The binder covers a patch of helices and loops on a double zinc ribbon domain-containing protein from Chlamydia pecorum, where nonpolar side chains lie among charged ones. Every structure and binding outcome described here comes from computation, and none has been measured.

Target sequence: MMRLGSLFFKLLFPKLCYGCQGEGALLCQRCLGMLRCISSEGRCSRCFGGLSYQESHVCSRCASLSKIHMHCIFPLTAVALSLYKNVCWGKALAREVFAVHIRKQWEILGLVPEGLLYTAPELKELAQALCIKNLRYSALWRKKRLWESCSKEKSLHLLSPFPLTWRQRAWLENNAPGSVWITSVFLPEEQL

Starting minibinder, 64 residues: MEELRRLLDKYDKPEDAVAFGDQFMRENDGSDDYPEMQEVTREFLFKKFGLRATIVFDLLMQKR

Backbone model:
Amino acid sequence: MMRLGSLFFKLLFPKLCYGCQGEGALLCQRCLGMLRCISSEGRCSRCFGGLSYQESHVCSRCASLSKIHMHCIFPLTAVALSLYKNVCWGKALAREVFAVHIRKQWEILGLVPEGLLYTAPELKELAQALCIKNLRYSALWRKKRLWESCSKEKSLHLLSPFPLTWRQRAWLENNAPGSVWITSVFLPEEQL
Amino acid sequence: MEELRRLLDKYDKPEDAVAFGDQFMRENDGSDDYPEMQEVTREFLFKKFGLRATIVFDLLMQKR
Repeated sequence: MMRLGSLFFKLLFPKLCYGCQGEGALLCQRCLGMLRCISSEGRCSRCFGGLSYQESHVCSRCASLSKIHMHCIFPLTAVALSLYKNVCWGKALAREVFAVHIRKQWEILGLVPEGLLYTAPELKELAQALCIKNLRYSALWRKKRLWESCSKEKSLHLLSPFPLTWRQRAWLENNAPGSVWITSVFLPEEQL
Repeated sequence: MEELRRLLDKYDKPEDAVAFGDQFMRENDGSDDYPEMQEVTREFLFKKFGLRATIVFDLLMQKR
């Protein structure tokens, strides 16, 4: 039997889906099913852009990058973006769903993060939910001093809302002491 | 950088501030301070106008 107080709150404060705003659940089955990670097959390991049939795993534009890698988790769809806004607003269910998907992609790619730098303040709670011991924040991460203290032996992960540009990745190639994996939450329109 | 924040603060509508930020970055596409300018602009947009404005700005920066 449902408590009277619990029924009262449901009538005045119905659960609204983080993806579609529909009543009944915080994340409905439809929106959960629409939340799909992007496959890395056929994509450049440096920019995540589509490979031509003549390219094996790195596109010609990215051939000069050797230690900076990038992948993207979700397409920029309305459902994924709505859910992401709830992640940024600190909603635990939305945050955990995103964290599970990110960790699954790291597992598929064989990544074992030893440190995580997040680049945007709205990513704080998602970054914490990923449970990486050496968690750091810097919006101004293109400062040489930041990277001079990093170990050359450790694989670092950079968490960003959107892909890093060529200029940003080139900067990392020249200044990071070791390999860096960039995890972008979204892949913008050119892949959709 | 205080000058950039002051200029951004003149706009009451997020779309106008984002458009100014985008144009400012275009005009400074050679500056040694470009990364800092970008991050200052992004931070201002996030604080004053929220996530939606920040996303639009980030997408415009992707086209560079």

The starting design meets the target mainly through helices 3 and 4. Helix 3 lies against the target's P121, E122 and the stretch around L140, while helix 4 reaches from the target's K85 and C88 to F162, P163 and P188. A script chooses the edits, and each variant is built on and compared with the incumbent, the best design up to that point.

The first edit, D29L, is expected to leave the complex with the target about as stable as before. D29 sits in a binder loop and forms a salt bridge with the target's R167. Leucine gives up the charge, but rests against the same arginine and makes a backbone hydrogen bond to it. One way of holding R167 seems to substitute for the other, and the starting design remains the incumbent.

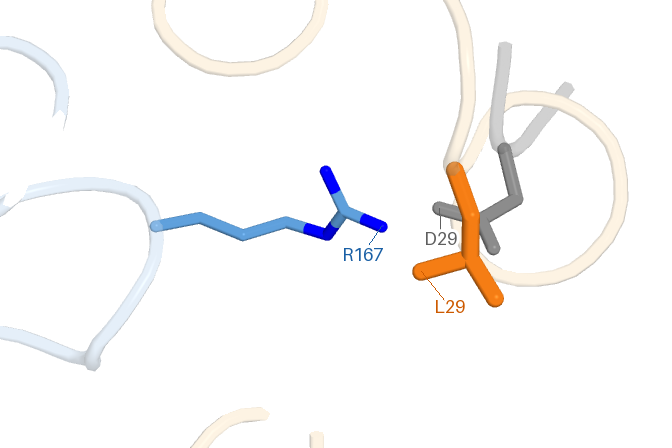
D29L beside the target's R167, with the old side chain in gray, the new one in orange and the target in blue. Here and below, any dashes link polar atoms that lie close in one sampled model; the text counts only contacts that most of the models share.

With I55Y, predicted binding comes out far weaker than for the incumbent. I55, on binder helix 4, nestles against the target's L81 and F162. The tyrosine variant has no reliable placement on the target, so its contacts cannot be read. A plausible inference is that this nonpolar spot suits a compact aliphatic side chain better than a long ring with a polar tip. I55 stays.

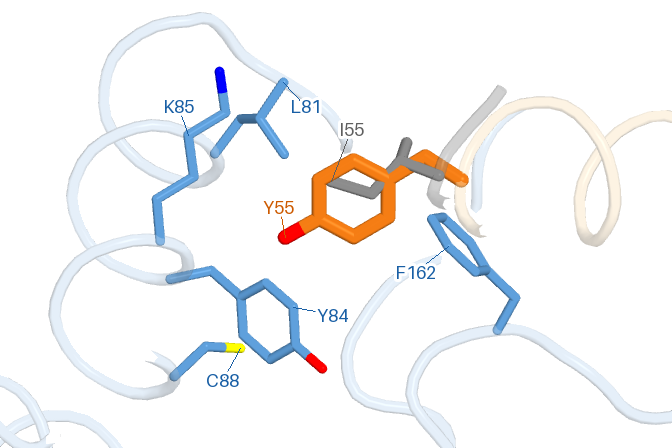
I55Y among the target's L81, Y84, K85, C88 and F162.

The R42V variant will presumably show much weaker binding than the incumbent. R42 extends from binder helix 3 to form a salt bridge with the target's E122, and with valine the model finds no convincing bound arrangement. Valine is short, uncharged and less at home in a helix, so the missing charge pair is a likely cause, though perhaps not the only one. The edit is dropped.

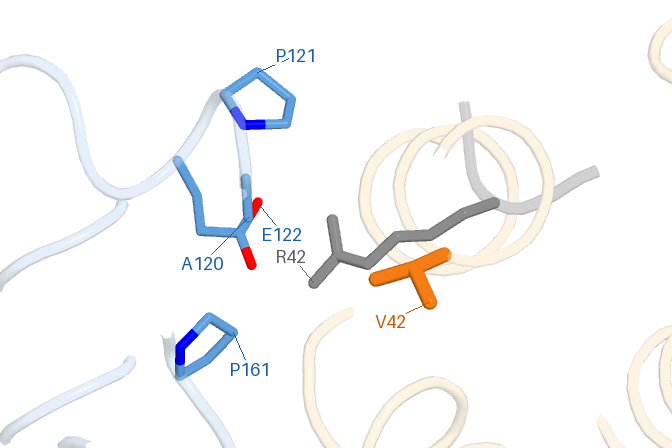
R42V with the target's A120, P121, E122 and P161.

Next under evaluation are R52D and K63R together, and the result is predicted to be a tighter binder than the incumbent. Both positions are on helix 4. R52 holds a positive charge close to the target's K85, and aspartate turns that repulsion into a salt bridge. K63 only grazes the target's E189, while R63 has no consistent partner. The contacts point toward position 52, although this variant cannot separate the two edits. Both are carried forward in the new incumbent.

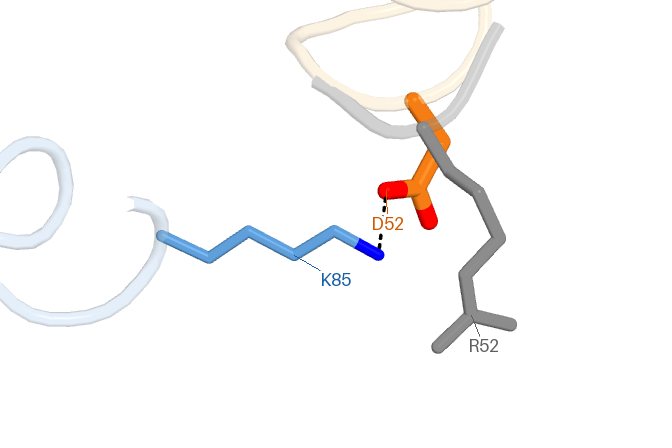
R52D next to the target's K85.

Given D58H, the binder is now modelled as binding the target less readily. D58, on helix 4, leans on the target's F162. Histidine touches P163 and P188 as well, but the binder shifts. Its E36 gains a salt bridge with the target's K143, and its Q38 and L51 meet the target's Q168 and L81, respectively. Meanwhile binder F46 leaves the target's P121, and L51 leaves C88 and E122. The new contacts apparently do not repay the lost ones, and D58 is retained.

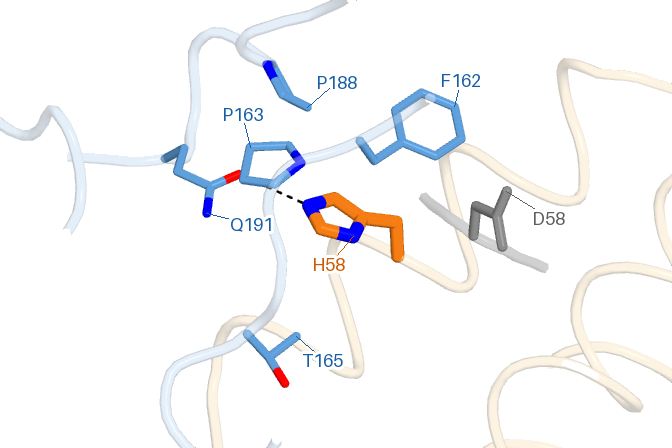
D58H with the target's F162, P163, T165, P188 and Q191.

Our model estimates that I55Q combined with R63Q greatly diminishes binding. In the incumbent, binder I55 lies against the target's K85 and F162, while R63 makes no lasting contact. The variant cannot be placed with confidence. Neither edit is tested alone, but suspicion falls on position 55, where glutamine, like tyrosine earlier, brings a polar group into a spot filled by hydrocarbon. Neither edit is kept.

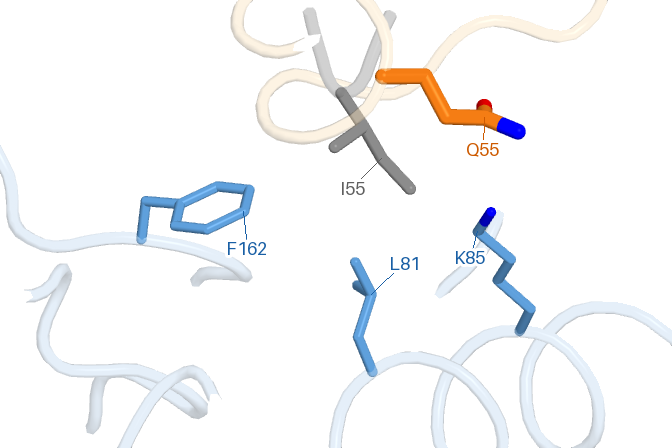
I55Q, laid onto the earlier design's pose, with the target's L81, K85 and F162.

D58V is expected to weaken the complex with the target. Valine touches the target's F162 just as aspartate does, yet the binder moves again. Its L51 picks up the target's Y84 and its I55 picks up L81, while F46 loses the target's P121 and L51 loses C88 and E122. Histidine brings the same losses, which suggests that position 58 influences how the whole binder sits. The incumbent stands.

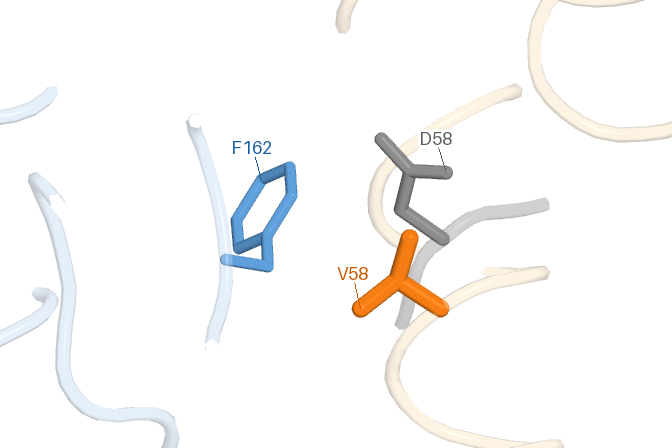
D58V beside the target's F162.

With E39K, computed binding comes out weaker than for the incumbent. E39, on binder helix 3, at this stage contacts the target's A139 and W141 and forms a hydrogen bond with the W141 backbone. Lysine keeps only the contact with A139. A carboxylate can accept a hydrogen bond from a backbone amide and a lysine side chain cannot, which may account for the difference. E39 stays.

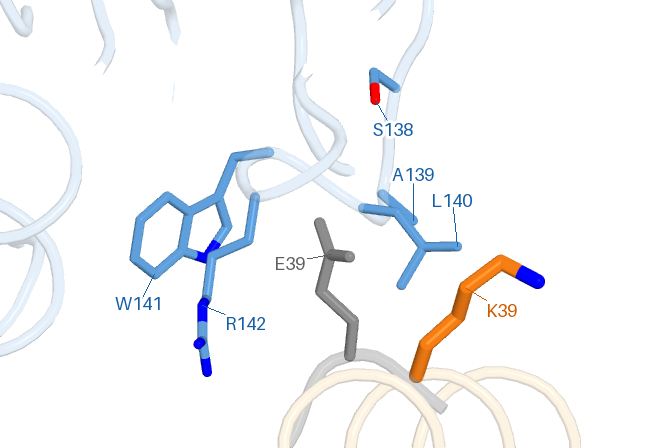
E39K along the target's S138, A139, L140, W141 and R142.

The L51H variant is predicted to show far weaker binding than the incumbent. L51, on binder helix 4, fits among the target's K85, C88 and E122, whereas the histidine variant yields no trustworthy pose. Although lysine and glutamate have charged tips, their hydrocarbon stems offer a surface for leucine. A flat, polar imidazole is probably a poor match for that surface, and the edit is discarded.

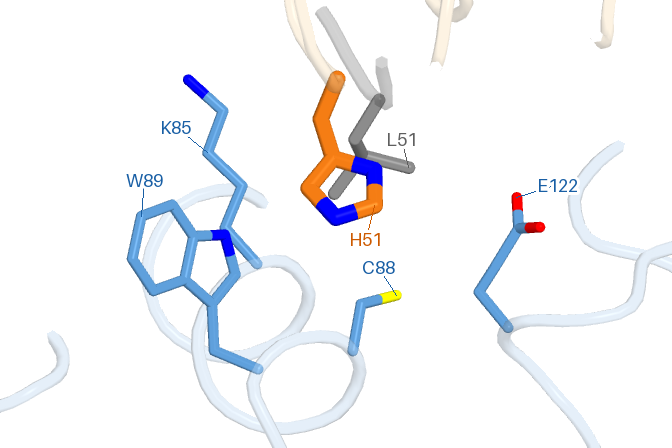
L51H among the target's K85, C88, W89 and E122.

The edit evaluated next is D52K, and it gives what is expected to be a looser binder than the incumbent. The salt bridge from binder D52 to the target's K85 gives way to neighboring positive charges. A new hydrogen bond from binder E43 to the target's Y137 evidently does not compensate. Since R63 is unchanged here, the result supports the view that the charge at position 52 matters in itself. D52 is kept.

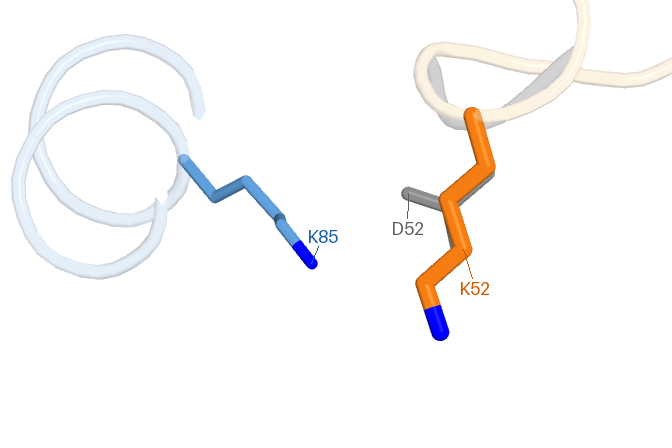
D52K next to the target's K85.

Carrying D58W, the binder is now predicted to bind the target much less readily. Aspartate sits against the target's F162, but with tryptophan no dependable complex emerges. The large indole may be more than this part of the interface can accommodate, though there are no contacts to confirm it. The incumbent is unchanged.

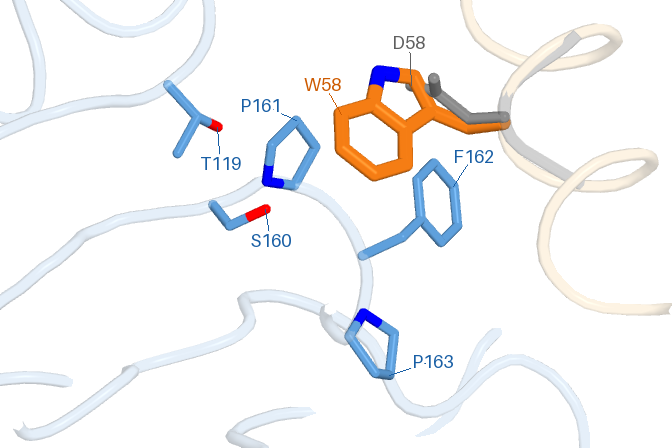
D58W with the target's T119, S160, P161, F162 and P163.

Our model estimates that F46Y boosts binding. On binder helix 3, the old and new rings both lie against the target's P121 and E122. Tyrosine preserves the aromatic packing and adds a hydroxyl, which might suit the polar surroundings of a glutamate. No new hydrogen bond appears, however, so the contacts leave the gain unexplained. Y46 joins D52 and R63 in the incumbent.

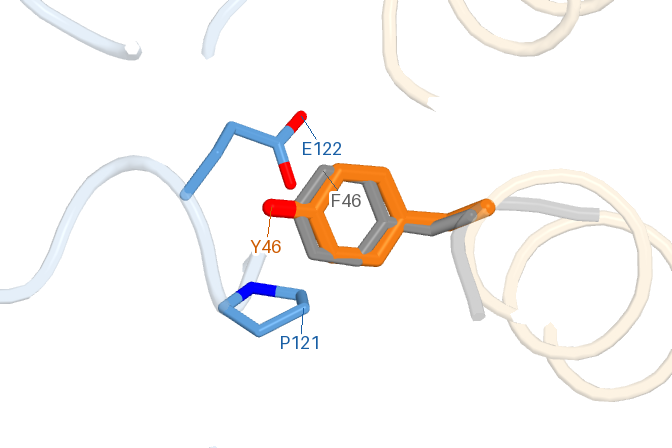
F46Y beside the target's P121 and E122.

Q38H is expected to leave the strength of the complex essentially unchanged. Q38, on binder helix 3, only brushes the target's T165 and Q168, and histidine makes similarly faint contact with Q168. Exchanging polar side chains at such a marginal position seems to matter little. The edit is not carried forward.

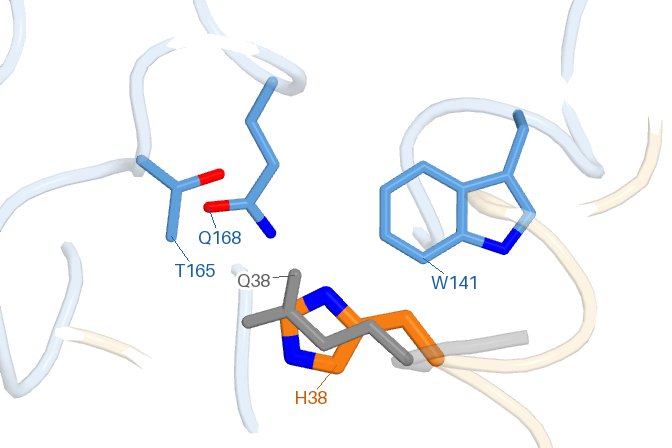
Q38H with the target's W141, T165 and Q168.

With P35L, modelled binding comes out stronger than for the incumbent. P35, near the start of binder helix 3, touches the target's R167 in the incumbent. Leucine keeps that contact and extends to Q168 and W171, while a salt bridge between binder E43 and the target's R142 disappears. The added packing, including that against the tryptophan ring, probably outweighs the loss. This variant becomes the incumbent.

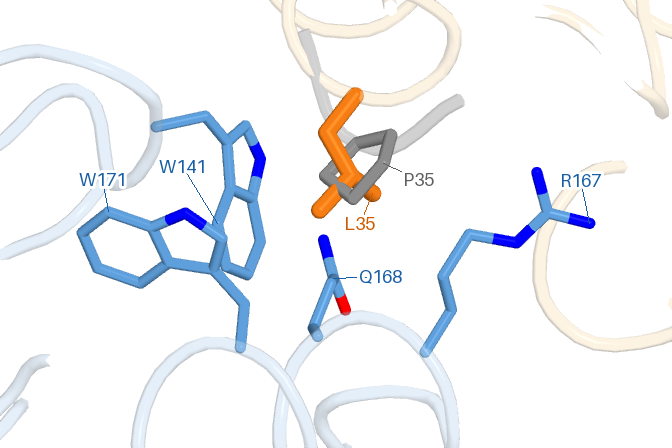
P35L with the target's W141, R167, Q168 and W171.

The D58M variant is expected to show weaker binding than the incumbent. Methionine maintains the contact with the target's F162, but the salt bridge from binder R42 to the target's E122 is lost. As with histidine and valine, the disruption appears away from the edited position. Every replacement tried here removes the negative charge and adds bulk or branching, so a small acidic residue may best let the binder settle. D58 stays.

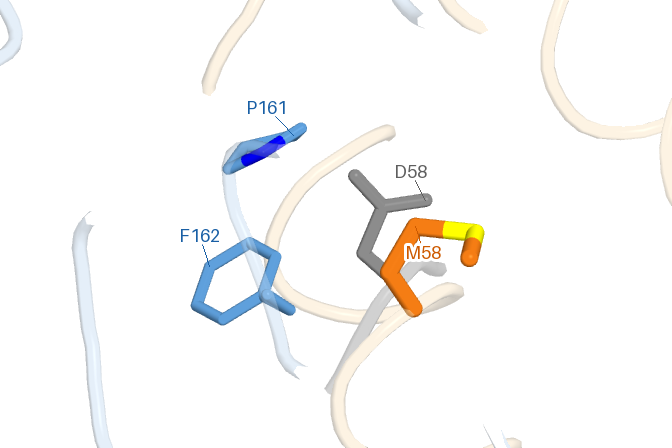
D58M beside the target's P161 and F162.

The best design overall carries P35L, F46Y, R52D and K63R. It is predicted to bind far better than the starting design, and its interface is modelled with confidence.

Final sequence: MEELRRLLDKYDKPEDAVAFGDQFMRENDGSDDYLEMQEVTREFLYKKFGLDATIVFDLLMQRR

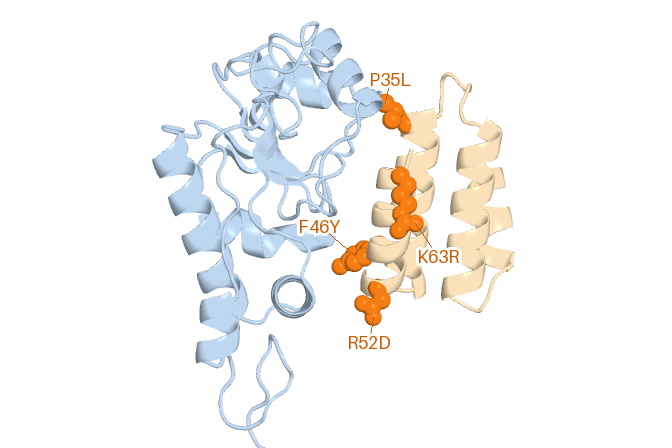
The whole final complex, with the target in pale blue, the binder in pale orange and the side chains that differ from the start as orange spheres.

On binder helix 4, the predictions favor aliphatic side chains at positions 51 and 55: leucine against the target's K85, C88 and E122, and isoleucine against K85 and F162. They also favor an acid at 52 to pair with the target's K85, and aspartate at 58 beside F162. Binder L59 covers the target's L76, F162 and P188, and binder Q62 forms a hydrogen bond with the P163 backbone, though neither position is tested.

On binder helix 3, the preferred residues are leucine at 35 reaching the target's W171, arginine at 42 pairing with E122, and tyrosine at 46 over P121 and E122. Glutamate is preferred to lysine at 39, although its contacts vary between designs. Binder positions 29 and 38 each tolerate the substitution tried. The predictions argue against polar or aromatic replacements at 51 and 55, a positive charge at 52, a short nonpolar residue at 42, and bulkier or more hydrophobic residues at 58, even ones that touch more of the target.